# Side-chain swaps in an antibody Fv against a DUF3572 protein

The target was a DUF3572 domain-containing protein from Kiloniellaceae.

Target sequence: MISEKEQAEQLAASALSWIAQDPDRLGRFLAICGVGPAEIRERVGDPAFMGGILDFLLAHEPDLIEFAEWAGVEPSFPMQIRPALPGGEDYHYS

Starting Fv, numbered sequentially along VH and along VL: VH: EVQLVESGGGLVQPGGSLRLSCAASEFIFSDYDMSWVRQAPGKGLEWVSVIYTDGSTNYADSVKGRFTISRDNSKNTLYLQMNSLRAEDTGVYYCARDLYNIFFYWGQGTLVTVSS VL: DIQMTQSPSSLSASVGDRVTITCQASQDIRYELNWYQQKPGKAPKLLIFDVMFSLTGVPSRFSASGSGTDFTFTISSLQPEDIATYYCHQNHSLPVTFGQGTRLEIK

Here is the predicted structure of the unmutated complex.
């Protein structure tokens, strides 16, 4: 049985793979994070960075819905699991 | 989908000049770095030049001083001014949408032939 | 300048074969290694960047691995539509450079 933190990390890793498939989405993600593609590899083990990946999805509903369909999860799940990663304490709001 | 269309290639004598254009559409042109990459007939790929969103530029040593990359964001167009052309400049010239020097989208290419 | 050495320069294989192409950088480029496919008469097409990220529409039979100076591109089960020339490319430092290419044919 994996923890909610591990579930959130797995979801964020899946989201990163999905973001990278589309160069326009990737470009927006990199610009918002202020990093280049090589820095992604360095940051992938950082739970705060993983939270930021989920934040990218949560900030844009069309991306969130499309990702959820691709990943086979409920569209509400990324918001529900976000608090398990650093910086997610405010996401239960709404 | 992203569209990049090169034009301006042709036959030119050594020492001549040529200006290539790349018309961009289906994306916000001013948000992206742009590169030129060339391919001599039957050979591999060679990066030529990049122009960044802030207007700064870099060039391969083989073209520095002879080629000038520029962009006109109001026309969504990338340019390559090629002066003092040499036989070794012969090839297909591609424009590419550049993100951290990775070439995610390419045009169809335009052929430049430098020959007497 | 960073030299990229691909091998083999050409390769002939049967449909269903596992195909491996290697790329060696003259210095450490971390993970900044990208793979392009170029079909005859066409522009190159990016398949995989930073070793690990595949673009939309790239078949799962294409994969890459490596870091530092030694990199591998693999087609797990060769298909007829995979006939192309494959290039590795480093974006670690300017001038960005490509391998010499590997021309892949079906036996």
């Amino acid at each position: 049985m994996i923890s909610e933190k591990e579930q959130a990390e797995q979801l964020a890793a899946s989201a990163l793979s999905w973001i990278a498939q589309d160069p326009d989405r990737l470009g927006r993600f990199l610009a918002i994070c202020g990093v280049g593609p090589a820095e992604i590899r360095e940051r992938v083990g950082d739970p705060a960075f993983m939270g930021g990946i989920l934040d990218f999805l949560l900030a844009h509903e069309p991306d969130l819905i499309e990702f959820a369909e691709w990943a086979g999860v409920e569209p509400s799940f990324p918001m529900q699991i976000r608090p398990a990663l650093p910086g997610g304490e405010d996401y239960h709001y709404s | 989908e992203v569209q990049l269309v090169e034009s301006g290639g042709g036959l030119v004598q050594p020492g001549g000049s040529l200006r290539l254009s790349c018309a961009a559409s289906e994306f916000i042109f001013s948000d992206y770095d742009m590169s030129w990459v060339r391919q001599a007939p039957g050979k591999g790929l060679e990066w030529v030049s990049v122009i960044y969103t802030d207007g700064s530029t870099n060039y391969a040593d083989s073209v520095k001083g002879r080629f000038t990359i520029s962009r006109d964001n109001s026309k969504n167009t990338l340019y390559l001014q090629m002066n003092s052309l040499r036989a070794e400049d012969t090839g297909v010239y591609y424009c590419a949408r550049d993100l951290y020097n990775i070439f995610f989208y390419w045009g169809q290419g335009t052929l430049v032939t430098v020959s007497s | 300048d960073i030299q990229m050495t691909q091998s083999p320069s050409s390769l002939s294989a049967s449909v269903g074969d596992r195909v491996t192409i290697t790329c060696q950088a003259s210095q450490d480029i971390r993970y900044e290694l990208n793979w392009y496919q170029q079909k005859p008469g066409k522009a190159p097409k990016l398949l995989i960047f930073d070793v690990m990220f595949s673009l939309t529409g790239v078949p799962s039979r294409f994969s890459a691995s490596g870091s530092g100076t030694d990199f591998t591109f693999t087609i797990s089960s060769l298909q007829p539509e995979d006939i192309a020339t494959y290039y590795c490319h480093q974006n670690h430092s300017l001038p960005v450079t490509f391998g010499q290419g590997t021309r892949l044919e079906i036996k």

Every structure and every effect on binding described here came from a computational prediction, not a measurement.

## VL tyrosine 31 to serine and VL threonine 56 to serine

The binder was altered by swapping VL tyrosine 31 and threonine 56 to serine, and its predicted grip on the target tightened. VL Ser31 still lay against target Arg41. VL Ser56 kept the backbone-to-backbone hydrogen bond with target Gln21, but packed against that residue in place of threonine's additional hydrogen bond. Elsewhere, VH Tyr100 gained packing with target Val35, and VL Asp50 lost its hydrogen bond to the backbone of target Ala38. Neither swap could be credited alone, and both entered the baseline.

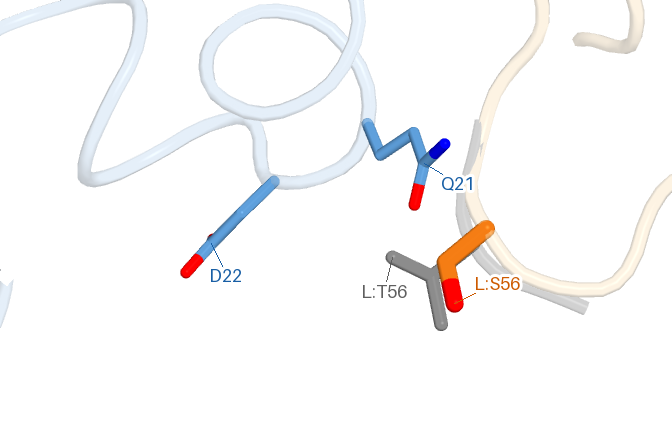
VL threonine 56 to serine beside target Gln21 and Asp22, with the old side chain gray, the new one orange and target residues blue. Dashes in these pictures mark polar contacts in a single prediction; a bond that most other predictions lack is treated as absent in the text.

## VL serine 31 to leucine and VL aspartate 50 to tyrosine

For the variant with these swaps, the predicted strength of binding shrank sharply. VL Ser31 had rested against target Arg41 and VL Asp50 against target Pro37, but the variant could not be placed reliably on the target. The larger side chains may have crowded this patch, though there were no dependable contacts to confirm it. The baseline stayed.

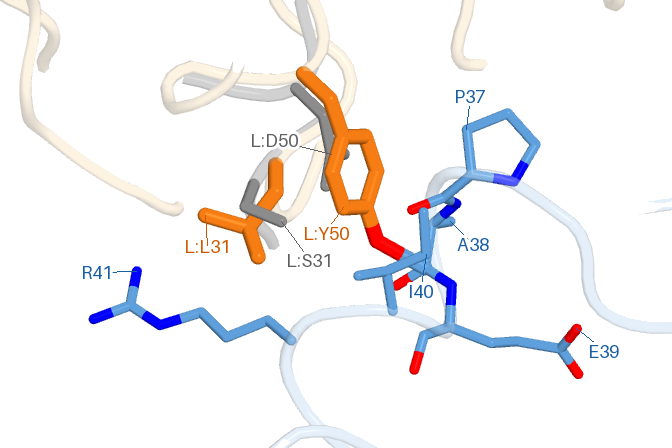
VL aspartate 50 to tyrosine and serine 31 to leucine, with target Pro37 through Arg41.

## VH tyrosine 105 to phenylalanine

The VH tyrosine 105 to phenylalanine variant showed poorer predicted binding. Either ring packed against target Pro23, so the contacts did not explain the loss. The swap removed only a hydroxyl, which suggested that this polar group mattered indirectly, perhaps through solvation or the shape of the loop. Tyrosine was retained.

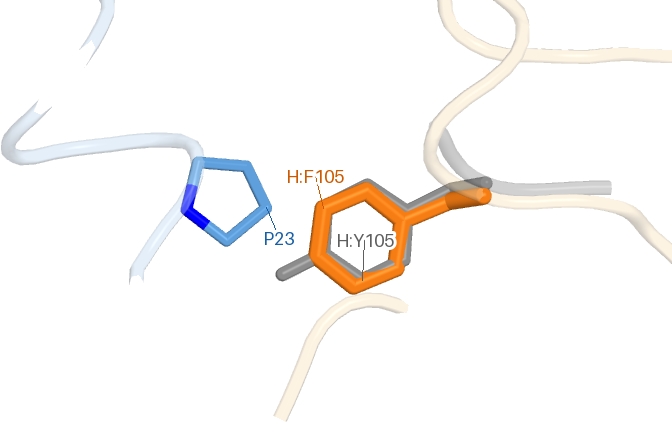
VH tyrosine 105 to phenylalanine beside target Pro23.

## VL glutamate 32 to phenylalanine and VL methionine 52 to glutamate

The binder with this pair of swaps was predicted to be a far weaker hit than the baseline. VL Glu32 had touched target Ala38, and VL Met52 had lain along target Arg41. No trustworthy bound arrangement emerged for the variant. An acid near arginine was chemically plausible, but its effect could not be separated from that of the bulky ring at VL position 32. Both swaps were dropped.

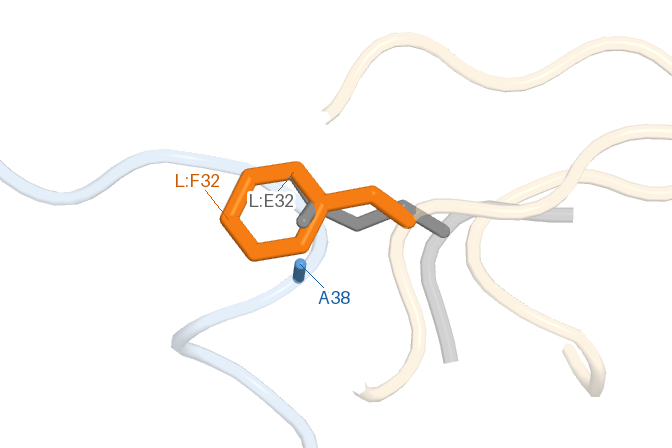
VL glutamate 32 to phenylalanine beside target Ala38.

## VH asparagine 101 to leucine and VL methionine 52 to leucine

Under these leucine swaps, modelled binding was much worse than the baseline's. VH position 101 had no lasting contact with the target before or after. VL Leu52 met target Arg41 as methionine had, while VL Asp50 lost its packing against target Pro37. These modest changes did not account for so large a drop, and neither swap was kept.

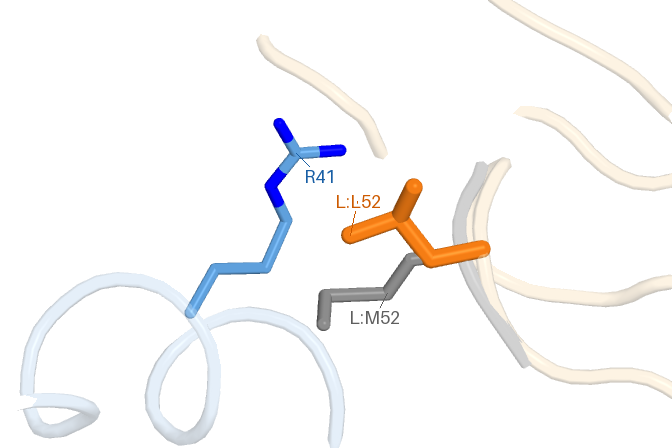
VL methionine 52 to leucine beside target Arg41.

## VL methionine 52 to aspartate

Of the baseline and the VL methionine 52 to aspartate variant, the better predicted binder was the variant. Methionine had only packed against target Arg41, whereas aspartate formed a salt bridge with it. Nearby, VL Asp50 gained packing with target Ala38 and a backbone hydrogen bond to Arg41. VL Arg30 gained a salt bridge with target Glu39, although VL Ser31 lost contact with Arg41.

A short, negatively charged side chain probably suited the positive arginine better than a nonpolar one, and may have helped the neighbouring loop residues settle against the target. VL Asp52 joined the baseline.

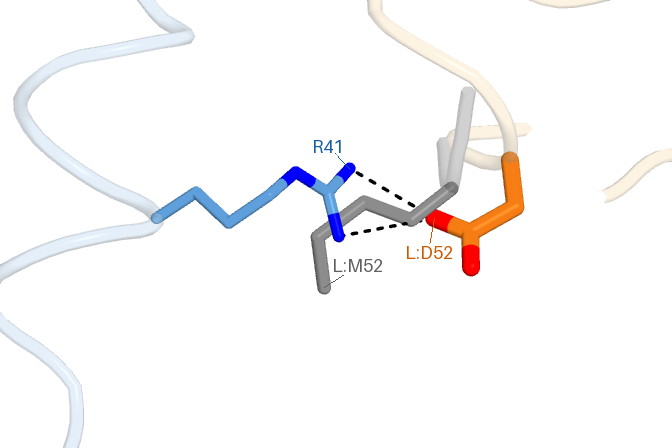
VL methionine 52 to aspartate beside target Arg41.

## VH arginine 97 to histidine and VL arginine 30 to tyrosine

The binder was altered at both arginines, and its predicted grip loosened. VH Arg97 had formed a salt bridge with target Asp24, and VL Arg30 had paired with target Glu39 and Glu42. Neither replacement held a steady contact. VH Leu99 gained packing with target Gly27, while VL Leu55 lost it with target Pro23. Removing positive charge opposite the target's acids was the likely cost, though each swap's share was unknown. Both arginines stayed.

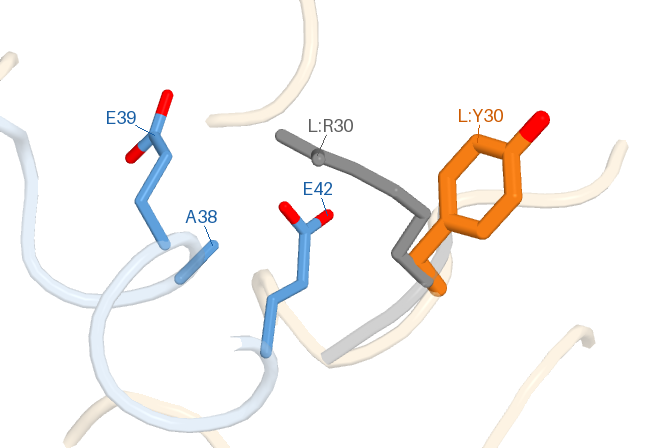
VL arginine 30 to tyrosine, with target Ala38, Glu39 and Glu42.

## VL leucine 55 to methionine and VL serine 56 to threonine

For the variant with these adjacent swaps, computed binding strength shrank greatly. VL Leu55 had packed against target Gln21 and Pro23, but methionine retained only Pro23. VL Thr56 kept the backbone pairing with Gln21 and traded serine's packing for a hydrogen bond to that residue's backbone. VL Phe53 also lost contact with target Arg41. A looser fit around Gln21 may have outweighed the added hydrogen bond. The baseline was unchanged.

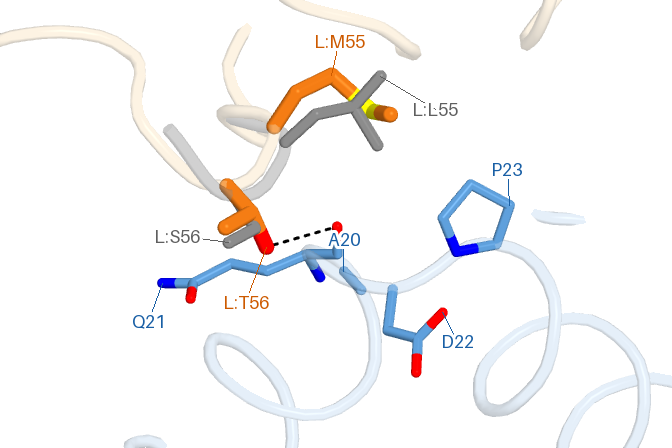
VL leucine 55 to methionine and serine 56 to threonine, with target Ala20 through Pro23.

## VH tyrosine 100 to leucine and VL leucine 55 to valine

This double variant showed far poorer predicted binding. VH Tyr100 had covered target Leu30, Val35, Gly36 and Pro37 and hydrogen-bonded to the Val35 backbone, while VL Leu55 had met target Gln21 and Pro23. The variant's position on the target was too uncertain to assign contacts. Smaller side chains plausibly weakened both patches, and leucine had no hydroxyl to offer. Neither swap was carried forward.

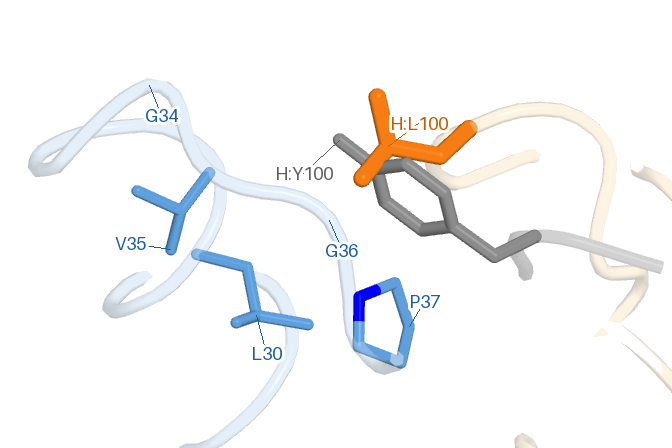
VH tyrosine 100 to leucine, with target Leu30 and Gly34 through Pro37.

## VL glutamate 32 to tyrosine and VL leucine 55 to isoleucine

The binder with these swaps was modelled as a much weaker hit than the baseline. VL Tyr32 kept the contact with target Ala38, but VL Ile55 only grazed target Ala20, Gln21 and Pro23. The salt bridges from VL Arg30 to target Glu39 and from VL Asp50 to target Arg41 disappeared, as did VL Phe53's packing against Arg41. New contacts of VH Leu99 with target Gly27 and VH Ile102 with target Pro37 did not compensate. Isoleucine's branching closer to the backbone, the loss of the acid, or both may have unsettled VL. The baseline stood.

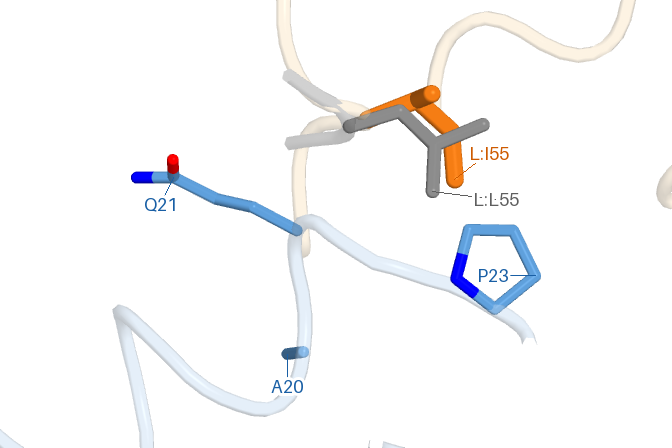
VL leucine 55 to isoleucine, with target Ala20, Gln21 and Pro23.

## VH tyrosine 100 to phenylalanine and VL serine 56 to threonine

Under this pair of swaps, predicted binding was far worse. VH Phe100 preserved the ring's packing but could not hydrogen-bond to the backbone of target Val35. VL Thr56 again exchanged packing against target Gln21 for a hydrogen bond. VL Asp50 lost contact with target Ala38, and VL Phe53 with target Leu16. The missing hydroxyl was a plausible cause, but threonine could also have contributed. Both swaps were discarded.

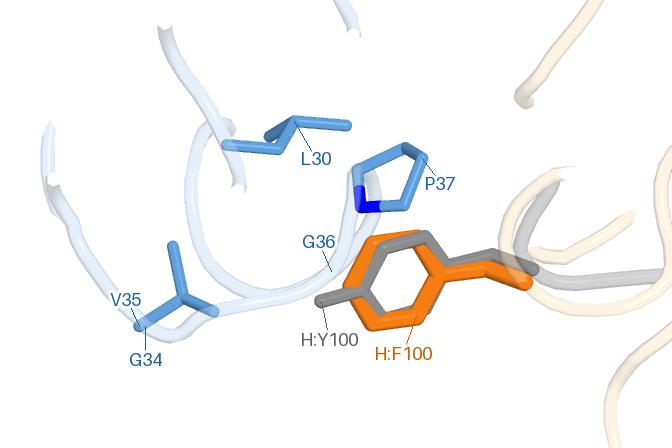
VH tyrosine 100 to phenylalanine, with target Leu30 and Gly34 through Pro37.

## VL aspartate 50 to glutamate

Of the baseline and the VL aspartate 50 to glutamate variant, the better predicted binder was the baseline, which was kept. Glutamate preserved packing with target Pro37 and Ala38 and the backbone hydrogen bond to target Arg41, but lost the Arg41 salt bridge. VH Ile102 gained contact with Pro37, while VL Arg30, Phe49 and Phe53 parted from target Glu39, Pro37 and Arg41, respectively. Since the charge was unchanged, the extra methylene probably put the carboxylate out of position.

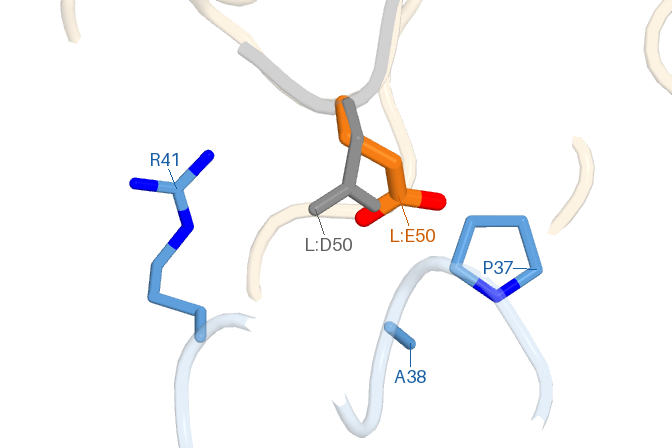
VL aspartate 50 to glutamate, with target Pro37, Ala38 and Arg41.

## VL arginine 30 to lysine and VL valine 51 to glutamine

The binder was altered by these VL swaps, and its modelled hold on the target loosened. VL Gln51 packed against and hydrogen-bonded to target Arg41, which valine had hardly reached. VL Lys30, however, merely brushed target Glu42, where arginine had formed salt bridges with Glu39 and Glu42. Arginine's longer reach and broad charged group probably spanned these acids better, although neither swap was tested alone. The baseline remained.

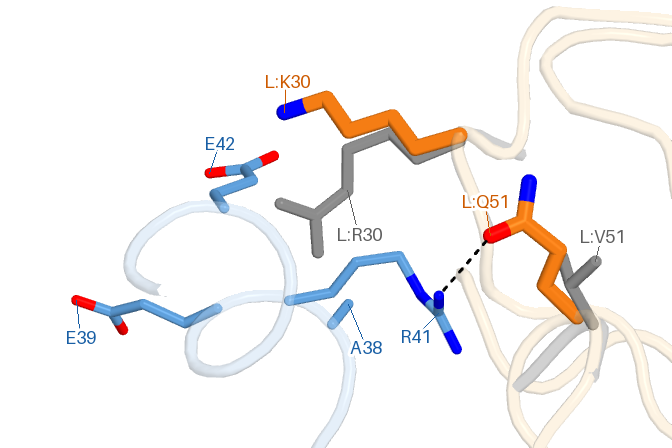
VL arginine 30 to lysine and valine 51 to glutamine, with target Ala38, Glu39, Arg41 and Glu42.

## VL aspartate 50 to alanine

For the VL aspartate 50 to alanine variant, the expected strength of binding shrank. Alanine kept contact with target Pro37 and the backbone hydrogen bond to target Arg41, but lost the Arg41 salt bridge and packing with target Ala38. VH Leu99 and Ile102 picked up target Gly27 and Pro37, respectively, while VL Arg30 lost target Glu39 and VL Leu55 lost target Gln21. Like the glutamate result, this pointed to the value of a precisely placed acid. Aspartate stayed.

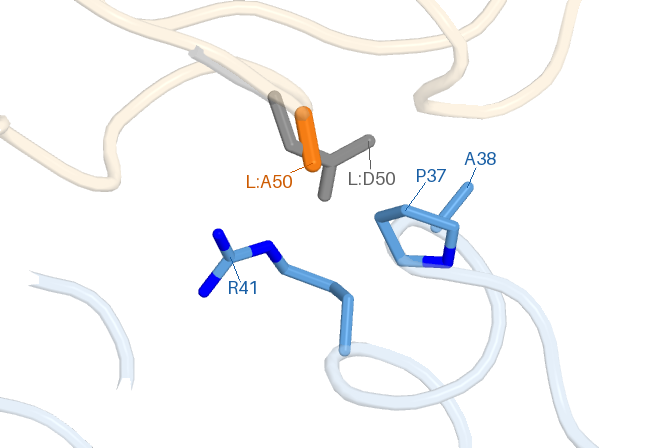
VL aspartate 50 to alanine, with target Pro37, Ala38 and Arg41.

## VH leucine 99 to isoleucine and VL aspartate 50 to threonine

The variant carrying both swaps showed much poorer computed binding. VH Leu99 had packed against target Leu26 and Leu30, whereas isoleucine only skimmed target Pro23, Gly27 and Leu30. VL Thr50, like alanine, lost contact with target Ala38 and the salt bridge with target Arg41. VL Phe53 also came away from target Leu16, and VL Leu55 from target Gln21. Poorer nonpolar packing probably compounded the lost charge pairing, and neither swap was retained.

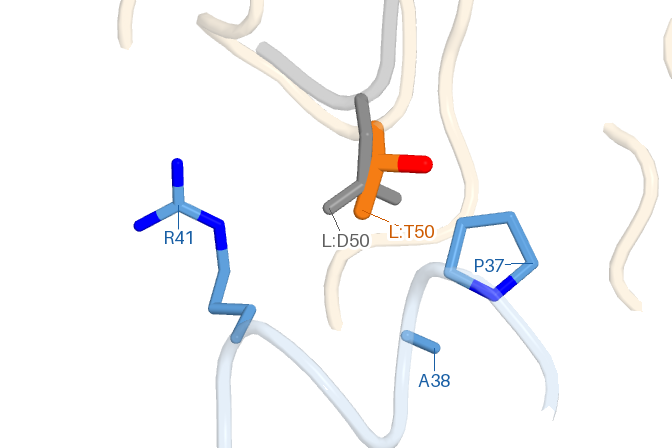
VL aspartate 50 to threonine, with target Pro37, Ala38 and Arg41.

## VH phenylalanine 104 to tryptophan

The binder with VH phenylalanine 104 swapped to tryptophan was a far weaker predicted hit than the baseline. Either ring lay against target Pro23 and Leu26, and the only contact lost was the salt bridge between VL Arg30 and target Glu39. The larger indole may have shifted how the Fv sat, but the contacts did not explain the size of the drop. Phenylalanine was kept.

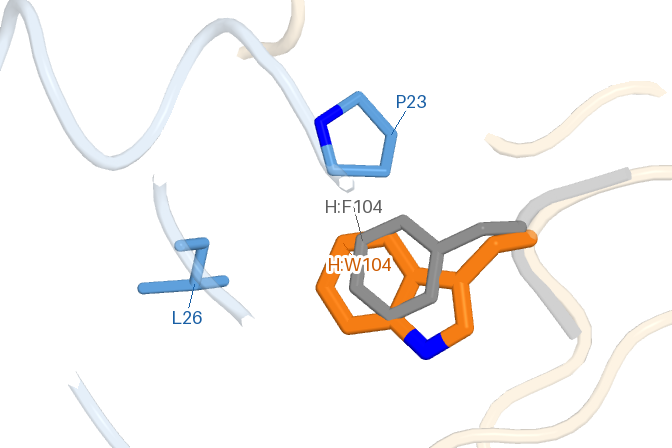
VH phenylalanine 104 to tryptophan, with target Pro23 and Leu26.

## VL aspartate 52 to proline and VL leucine 55 to serine

Under these swaps, binding was predicted to be much worse. VL Asp52 had paired with target Arg41, and VL Leu55 had covered target Gln21 and Pro23. The variant gave no dependable bound structure. Proline removed the charge and restricted the backbone, while serine removed nonpolar surface, so either could have done the damage. The baseline was retained.

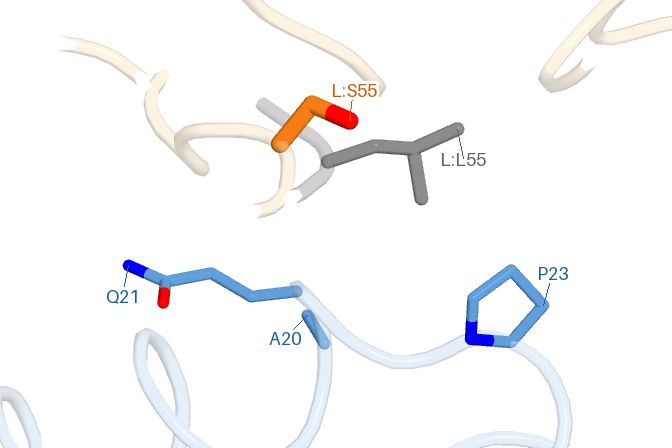
VL leucine 55 to serine, with target Ala20, Gln21 and Pro23.

## The final design

The best design carried three VL swaps: tyrosine 31 to serine, methionine 52 to aspartate and threonine 56 to serine. It was predicted to bind far better than the starting Fv, and its interface was modelled with confidence.

Final sequence: VH: EVQLVESGGGLVQPGGSLRLSCAASEFIFSDYDMSWVRQAPGKGLEWVSVIYTDGSTNYADSVKGRFTISRDNSKNTLYLQMNSLRAEDTGVYYCARDLYNIFFYWGQGTLVTVSS VL: DIQMTQSPSSLSASVGDRVTITCQASQDIRSELNWYQQKPGKAPKLLIFDVDFSLSGVPSRFSASGSGTDFTFTISSLQPEDIATYYCHQNHSLPVTFGQGTRLEIK

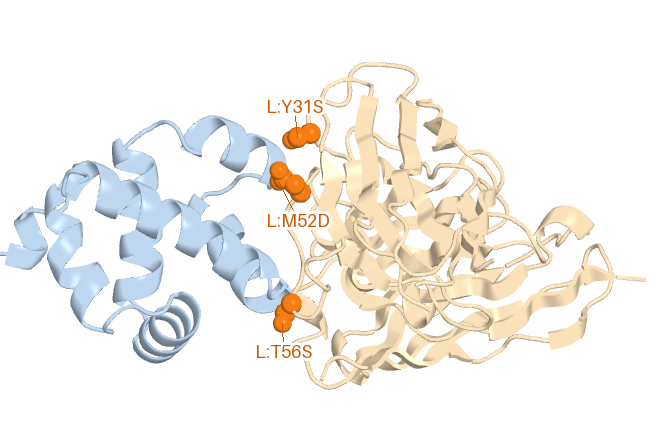
The whole final complex, with the target pale blue, the binder pale orange and the side chains that differ from the start as orange spheres.

## What the predictions favored against this target

The predictions favored complementary charges of the right length. Target Arg41 was best served by aspartates at VL positions 50 and 52, each supported by a single-swap variant. VL Arg30 paired with target Glu39 and Glu42, and VH Arg97 with target Asp24, although these arginines were only replaced in double swaps. VH Tyr32, which was never varied, also hydrogen-bonded to Asp24.

The target's nonpolar surface was matched by closely fitting rings and leucines. VH Tyr100 covered target Leu30 and Val35 through Pro37 while offering a hydroxyl to the backbone. VH Leu99, Phe104 and Tyr105 lay over target Pro23, Leu26 and Leu30. VL Leu55 and the small Ser56 fitted around target Gln21, and the unvaried VL Phe49 and Phe53 packed around target Ala20.

On the evidence of single swaps, the changes to avoid were lengthening or truncating VL Asp50, enlarging VH Phe104 and removing the hydroxyl of VH Tyr105. Paired swaps argued, less directly, against replacing VL Leu55, VH Leu99, VH Tyr100 or either interface arginine, and against restoring threonine at VL position 56. Even chemically similar replacements often lowered predicted binding, which suggested that reach and shape mattered here alongside charge and polarity.